Researcher: The target is a DUF1579 domain-containing protein from Alphaproteobacteria.

Target sequence: MTMRTKLSLAISLASALTISDAAMGDDANAAAEDARYDFMLGVWELEAATMQPDQSLMPGTGVMTVYPVHEGQSLQADMQVEFEDGTGFIGTTMRTYDYANGNWAVSWIPAGAQAAAGAVANWQDDRMVEIWPAGEDRMGAFENTLTVSEITEDRFVVSADRHYVNGPTIEGVWRYVATRRSDDEMAH

Starting minibinder: MKTVIERFREFLKEYKPYLKFDDEDRKTFNKLQSELFSSTDPEEQLAIFKEIASFIFPGGPFPSD

This is the structural model for those sequences.
Amino acid sequence: MTMRTKLSLAISLASALTISDAAMGDDANAAAEDARYDFMLGVWELEAATMQPDQSLMPGTGVMTVYPVHEGQSLQADMQVEFEDGTGFIGTTMRTYDYANGNWAVSWIPAGAQAAAGAVANWQDDRMVEIWPAGEDRMGAFENTLTVSEITEDRFVVSADRHYVNGPTIEGVWRYVATRRSDDEMAH
Amino acid sequence: MKTVIERFREFLKEYKPYLKFDDEDRKTFNKLQSELFSSTDPEEQLAIFKEIASFIFPGGPFPSD
């Protein structure tokens, strides 16, 4: 049995607090960061929009269900969205805190995909910021930044911006407002 | 309410400085632009505008994957 195990099980309150202030500060800070996405747990009604190539917005609605997996080590978010033109998507996002690097690993797997896209996420002030990998088109290389903000118990907002390396930022290429569904409705 | 041509001109004004066209891209773009300005049908104009925009953004600016 290690010293840390004994401290977590049977340690006197005063000794643990004094000796562990720096270590509990580090552990408490990591535990706080590992809890940053906990607000997302549950079932969410989505009011969404995607930007069309002509910069018009295509509205959509959807549902996102978020639950712990891997014995609480990761959060799985299953999302389904349907747009007004009858198109849509289904996919899964996996989120895991990376204790070694002090950030979040995020993976997106759309339905039927053979591989995942990955991002790195960090909490900044009052929001989560996810940096999604670079792509390229006829405007050059870009990366997408997805921000989760306006977070409350029952609501949050997502907006993704596209940043061209030597070009403009196109704001809100993907966006949604999530509103929490009641627990009674989720029983089904 | 803006016409399709007015919207296209605003679209170009915003993105033209950044376009990364090779010779084949410019040829394709010039052809589509000629077709757009030759059309008098607003629905056809919108379809051509969307085709030009999709040519510039082939995966779209939309990251929904």

All structures and binding effects here are computed, not measured. What does the first trial, R7Q/L19S/D25S, do?

Modeller: It is expected to hurt. The binder's Arg7 and Asp25 form salt bridges with the target's Asp54 and Arg138, while Leu19 rests against target Met139. Losing both charges and a hydrophobic side chain plausibly weakens the fit, but the variant cannot be placed reliably, and no single mutation can be blamed.

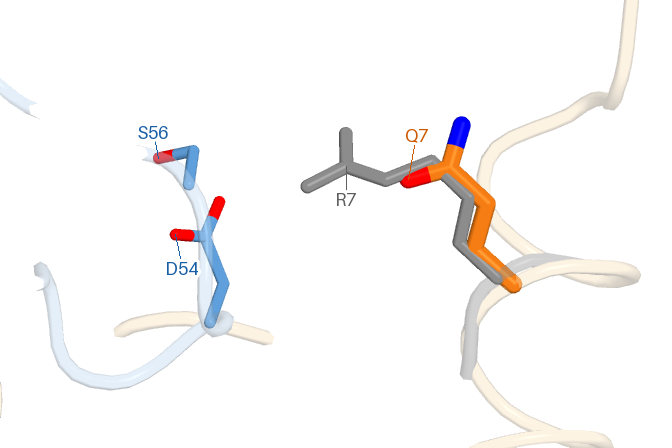
R7Q near target Asp54 and Ser56, overlaid on the earlier pose, with the old side chain gray, the new one orange and target residues blue. The close-ups each come from a single predicted structure, whose polar contacts are dashed; a bond that most other predictions lack is treated as absent in the text.

Researcher: What about F11Y, in the first helix?

Modeller: This is predicted to diminish binding. Phe11 lies against target Gln55, and tyrosine adds only a hydroxyl. There may be no room or partner for that group, though the variant's position is too uncertain to tell.

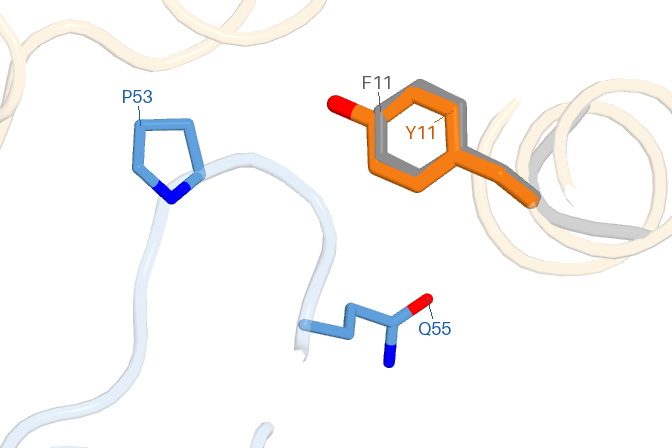
F11Y overlaid on the earlier pose, with target Pro53 and Gln55.

Researcher: And Y15D/Y18R/F62M?

Modeller: Expect it to hurt badly. Binder Tyr15 and Tyr18 cover a largely nonpolar target patch around Met139 and Pro168, and Phe62 meets target Trp174. No dependable pose emerges, but charged side chains probably suit that patch poorly.

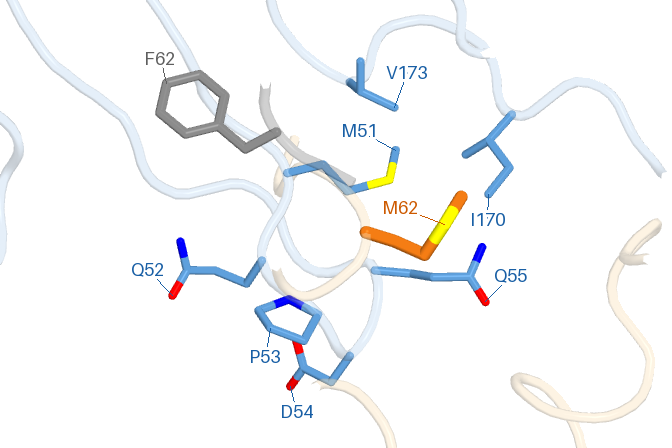
F62M overlaid on the earlier pose, with target residues including Met51, Pro53 and Val173.

Researcher: How does K20M/F55M/D65E fare?

Modeller: It is predicted to diminish binding sharply. Binder Lys20 and Phe55 both lean on target Arg138 and hydrogen-bond to it through their backbones, while Asp65 only grazes the target. Methionine could keep backbone bonds in principle, so side-chain shape may matter, but there is no trustworthy pose to check.

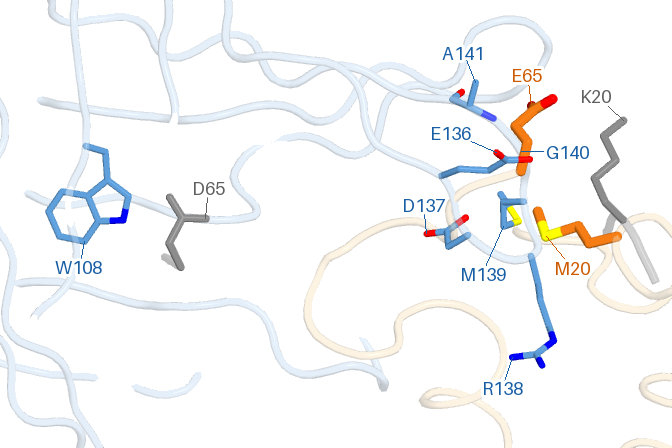
K20M and D65E overlaid on the earlier pose, with target residues including Trp108, Arg138 and Met139.

Researcher: Next is K20E/F49E/F55A.

Modeller: That is expected to hurt considerably, and the binder's placement is again unresolved. Alanine removes the ring beside target Arg138, and Glu49 puts a negative charge where phenylalanine touches target Asp54. Repulsion is one possibility, and disturbing the binder's third helix is another.

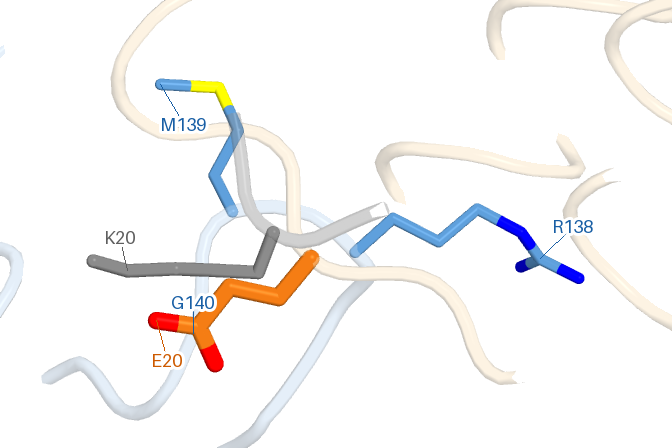
K20E with target Arg138, Met139 and Gly140.

Researcher: What happens with P61L, in the binder's tail?

Modeller: It is predicted to boost binding greatly, and becomes the incumbent. Pro61 touches target Met51 and Val173. Leucine keeps those contacts and reaches target Pro53 and Arg162, while binder Phe57 also gains Pro53. The longer nonpolar side chain probably fills this site better, and removing proline may let the tail settle.

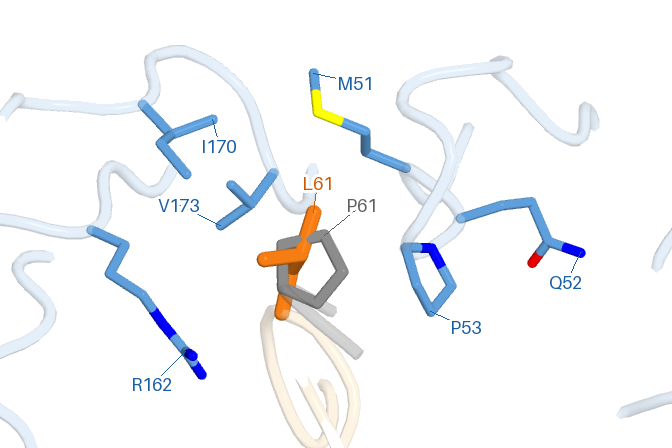
P61L with target residues including Met51, Pro53, Arg162 and Val173.

Researcher: On that background, F21W/I56M/F62S?

Modeller: The combination is expected to hurt. Binder position 21 loses its contact with target Arg138, and position 56 its backbone hydrogen bond there. Ser62 hydrogen-bonds to target Thr50 but gives up phenylalanine's contacts with Trp132, Asn144, Ala160 and Trp174. That bond seems poor compensation for the lost packing.

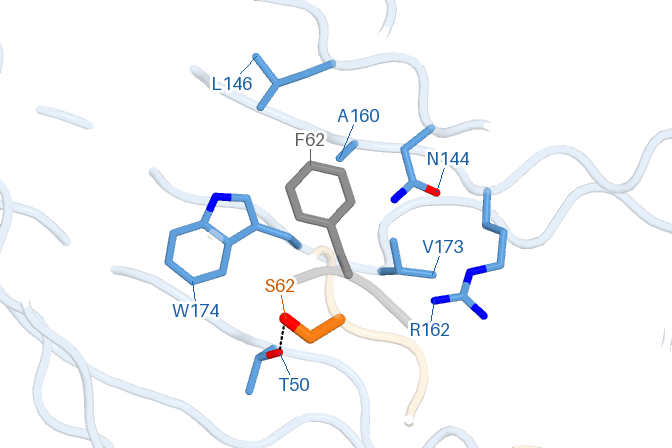
F62S with target residues including Thr50, Asn144, Ala160 and Trp174.

Researcher: What about Y18F/I56W?

Modeller: Binding is predicted to diminish steeply, with no reliable pose. Position 18 keeps a ring but loses its hydroxyl near target Gly167 and Pro168. Tryptophan may be too bulky where Ile56's backbone bonds to target Arg138. Either mutation could be responsible.

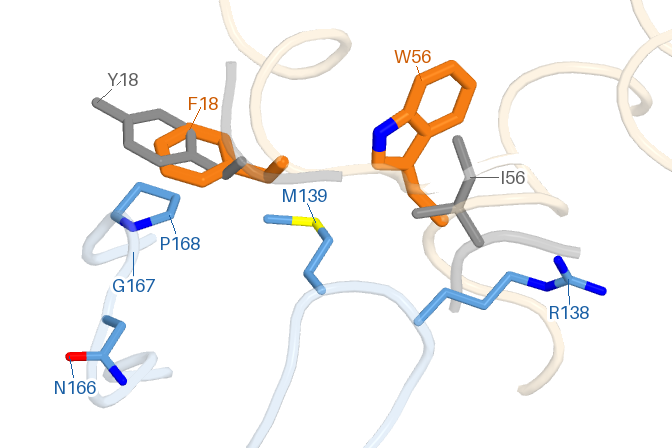
Y18F and I56W with target residues including Arg138, Met139 and Pro168.

Researcher: And S64N/D65L, at the C-terminus?

Modeller: This pair is expected to help, and is carried forward. Both original residues merely brush target Trp108. Now Asn64 sits against it and Leu65 reaches target Trp174. Leucine plausibly suits these aromatic surroundings better than aspartate, although the credit belongs to the pair.

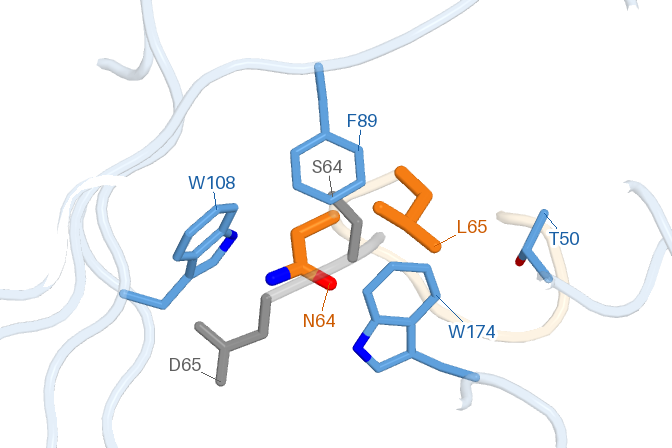
S64N and D65L, with the old binder overlaid on the new pose, near target Thr50, Phe89, Trp108 and Trp174.

Researcher: What does P58E do?

Modeller: Predicted binding stays about level, so the incumbent stands. Glutamate makes fuller contact than proline with target Asp137 and Arg138 and hydrogen-bonds to the latter's backbone. Meanwhile binder Glu14 loses a hydrogen bond to target Gln55, which might offset the gain.

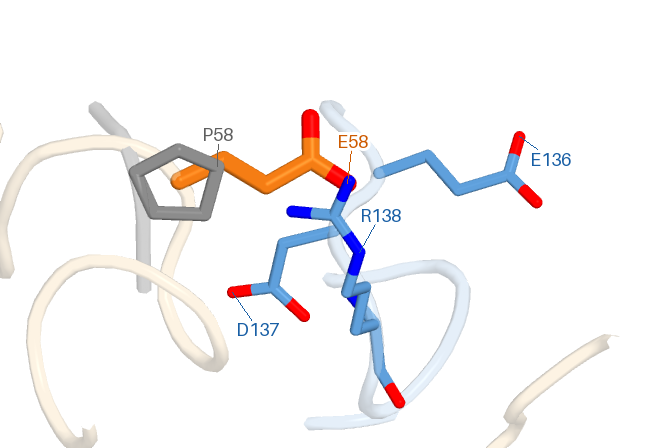
P58E with target Glu136, Asp137 and Arg138.

Researcher: How about F49M/F57L/F62L?

Modeller: It is expected to hurt a great deal. Binder Phe49 meets target Asp54, Phe57 nestles among target Pro53, Met139, Tyr164 and Ile170, and Phe62 touches target Trp174. The replacements are all hydrophobic, yet no convincing pose remains, suggesting that ring shape matters in at least one place.

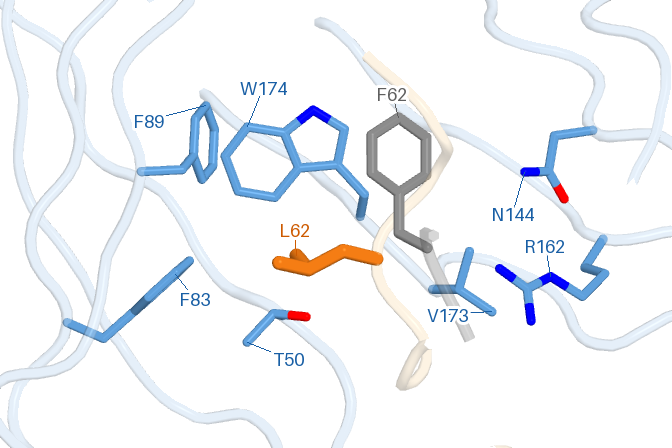
F62L with target residues including Phe89, Val173 and Trp174.

Researcher: And L61E/F62W?

Modeller: The prediction is strongly diminished binding. Glutamate brings a charge to the site where leucine lies against target Met51, Pro53 and Val173, and the larger Trp62 may crowd the tail. Both explanations are tentative, since the variant's placement is uncertain.

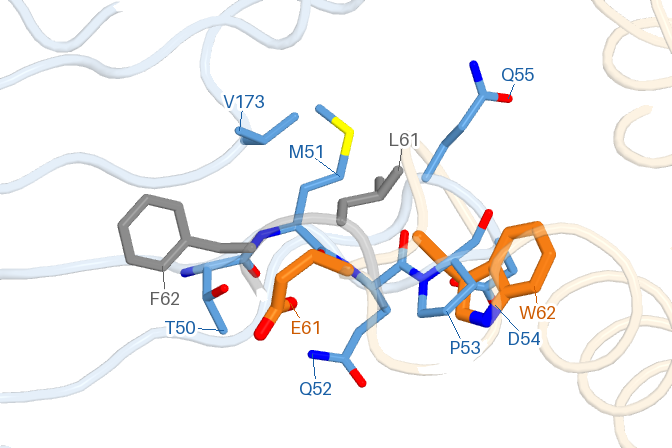
L61E and F62W overlaid on the earlier pose, with target residues including Met51, Pro53 and Val173.

Researcher: Next comes Y15F/L19F/I56V.

Modeller: These mutations are predicted to boost binding, giving a new incumbent. All three positions stay against target Met139. Phe15 keeps tyrosine's packing without its hydrogen bond to target Gln55, Val56 loses the backbone bond to target Arg138, and binder Phe11 and Glu14 lose their hold on Gln55. A better nonpolar fit around Met139 is plausible, but the contacts alone don't explain the gain.

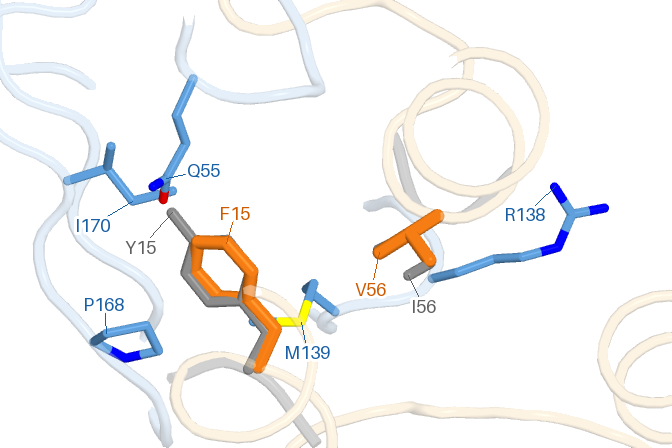
Y15F and I56V with target Gln55, Arg138, Met139, Pro168 and Ile170.

Researcher: What about E14Q, in the first helix?

Modeller: It is expected neither to help nor to hurt, and is not kept. Gln14 hydrogen-bonds to target Gln55, which glutamate hardly reaches in the incumbent. Such a bond may do little more than replace bonds to water.

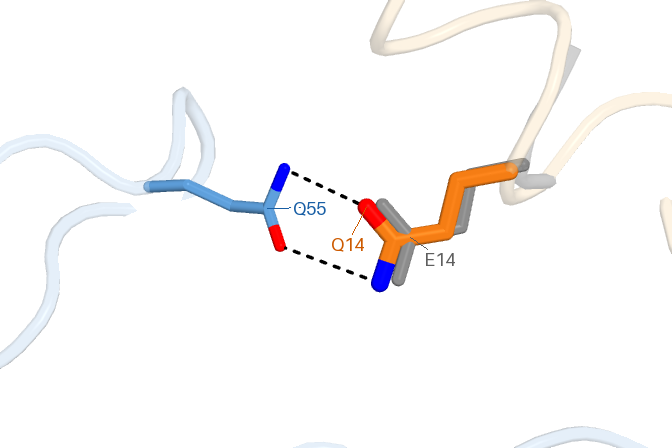
E14Q with target Gln55.

Researcher: And together, E14Q/P58E?

Modeller: Predicted binding is essentially unchanged. Gln14 bonds to target Gln55, and Glu58 to the backbone of target Arg138. With both bonds present and still no gain, an offsetting loss at position 14 looks a less likely explanation for P58E's earlier result.

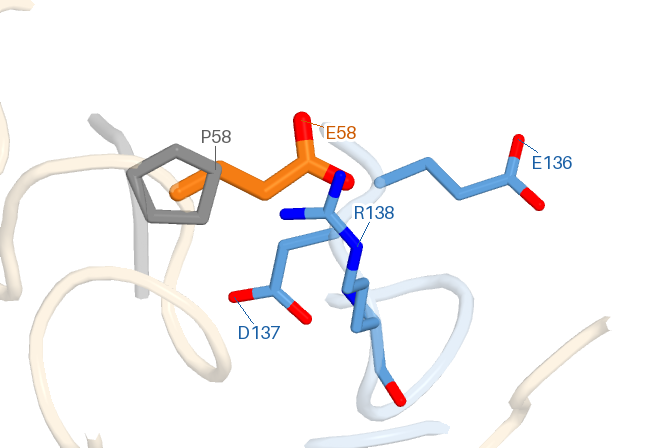
P58E with target Glu136, Asp137 and Arg138.

Researcher: How does F15M/Y18H/F57H fare?

Modeller: It makes little predicted difference, so the incumbent stays. Met15 retains target Met139 and Ile170 but loses Gln55 and Pro168. His18 preserves tyrosine's contacts. His57 gives up target Ile170 while hydrogen-bonding to Asp137 and Tyr164. Histidine's flat ring may stand in for the larger ones, with new bonds perhaps balancing lost packing.

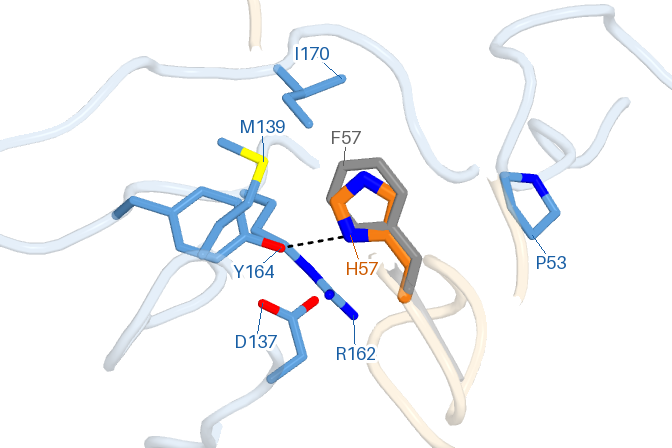
F57H with target residues including Pro53, Asp137, Met139 and Tyr164.

Researcher: What about L61P/N64S/L65N?

Modeller: That is expected to hurt severely. Restored proline only skims target Thr50, abandoning leucine's site and backbone bond to target Arg162. Ser64, like asparagine in the incumbent, hardly meets target Trp108. Asn65 loses leucine's grip on target Trp108 and Trp132. This fits the earlier gains with leucine in the tail.

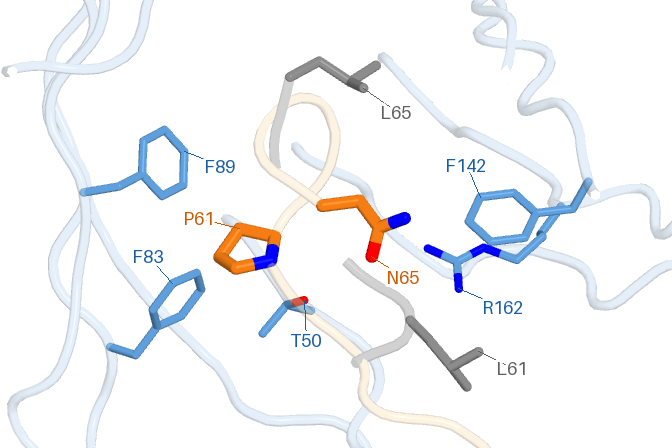
L61P and L65N, with the old binder overlaid on the new pose, near target residues including Thr50, Phe89 and Arg162.

Researcher: And K27A/P58E?

Modeller: No appreciable change in binding is predicted, and neither mutation is kept. Position 27, in the second helix, makes no lasting target contact either way. Glu58 adds a salt bridge and hydrogen bond to target Arg138, while binder Gly60 loses its backbone bond to target Arg162. Again, new polar contacts bring no net benefit.

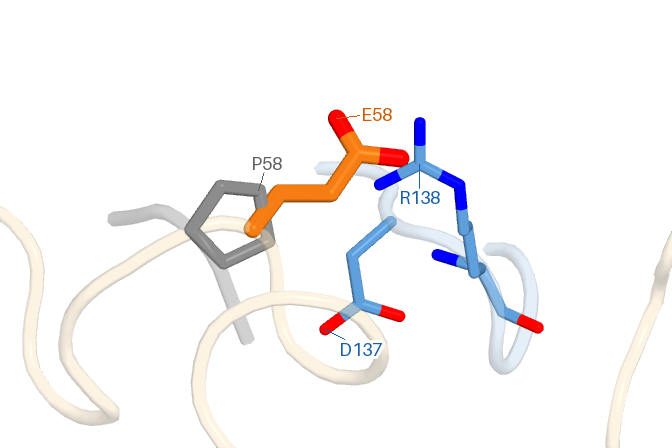
P58E with target Asp137 and Arg138.

Researcher: Which design comes out best overall?

Modeller: The one carrying Y15F/L19F/I56V/P61L/S64N/D65L. It is predicted to bind far better than the start, with a confidently modelled interface.

Final sequence: MKTVIERFREFLKEFKPYFKFDDEDRKTFNKLQSELFSSTDPEEQLAIFKEIASFVFPGGLFPNL

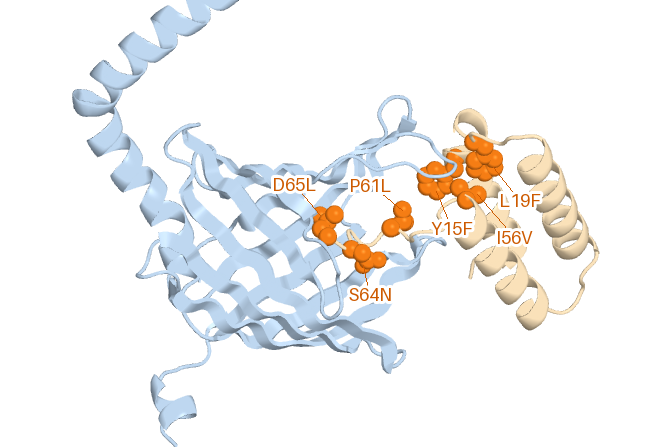
The final complex, with the target pale blue, the binder pale orange and side chains that differ from the start as orange spheres.

Researcher: What does this target want from a binder?

Modeller: The predictions chiefly favor nonpolar coverage. The clearest case is leucine at binder position 61, against target Met51, Pro53, Arg162 and Val173. They also favor Phe62 beside target Trp174 and Leu65 near the target's tryptophans, though those positions only changed alongside others.

Around target Met139, they favor binder Phe15, Phe19 and the compact Val56, with rings at 18 and 57. Histidines there are tolerated together with Met15. The best design also retains binder Arg7 and Phe49 at target Asp54, and Lys20, Phe21, Asp25 and Phe55 around target Arg138.

The predictions argue against tyrosine at binder position 11 and, on evidence from combined mutations, against charges at 15, 18, 49 or 61, bulk at 56, and losing the salt bridges. Extra polar contacts from positions 14 and 58 bring no predicted gain.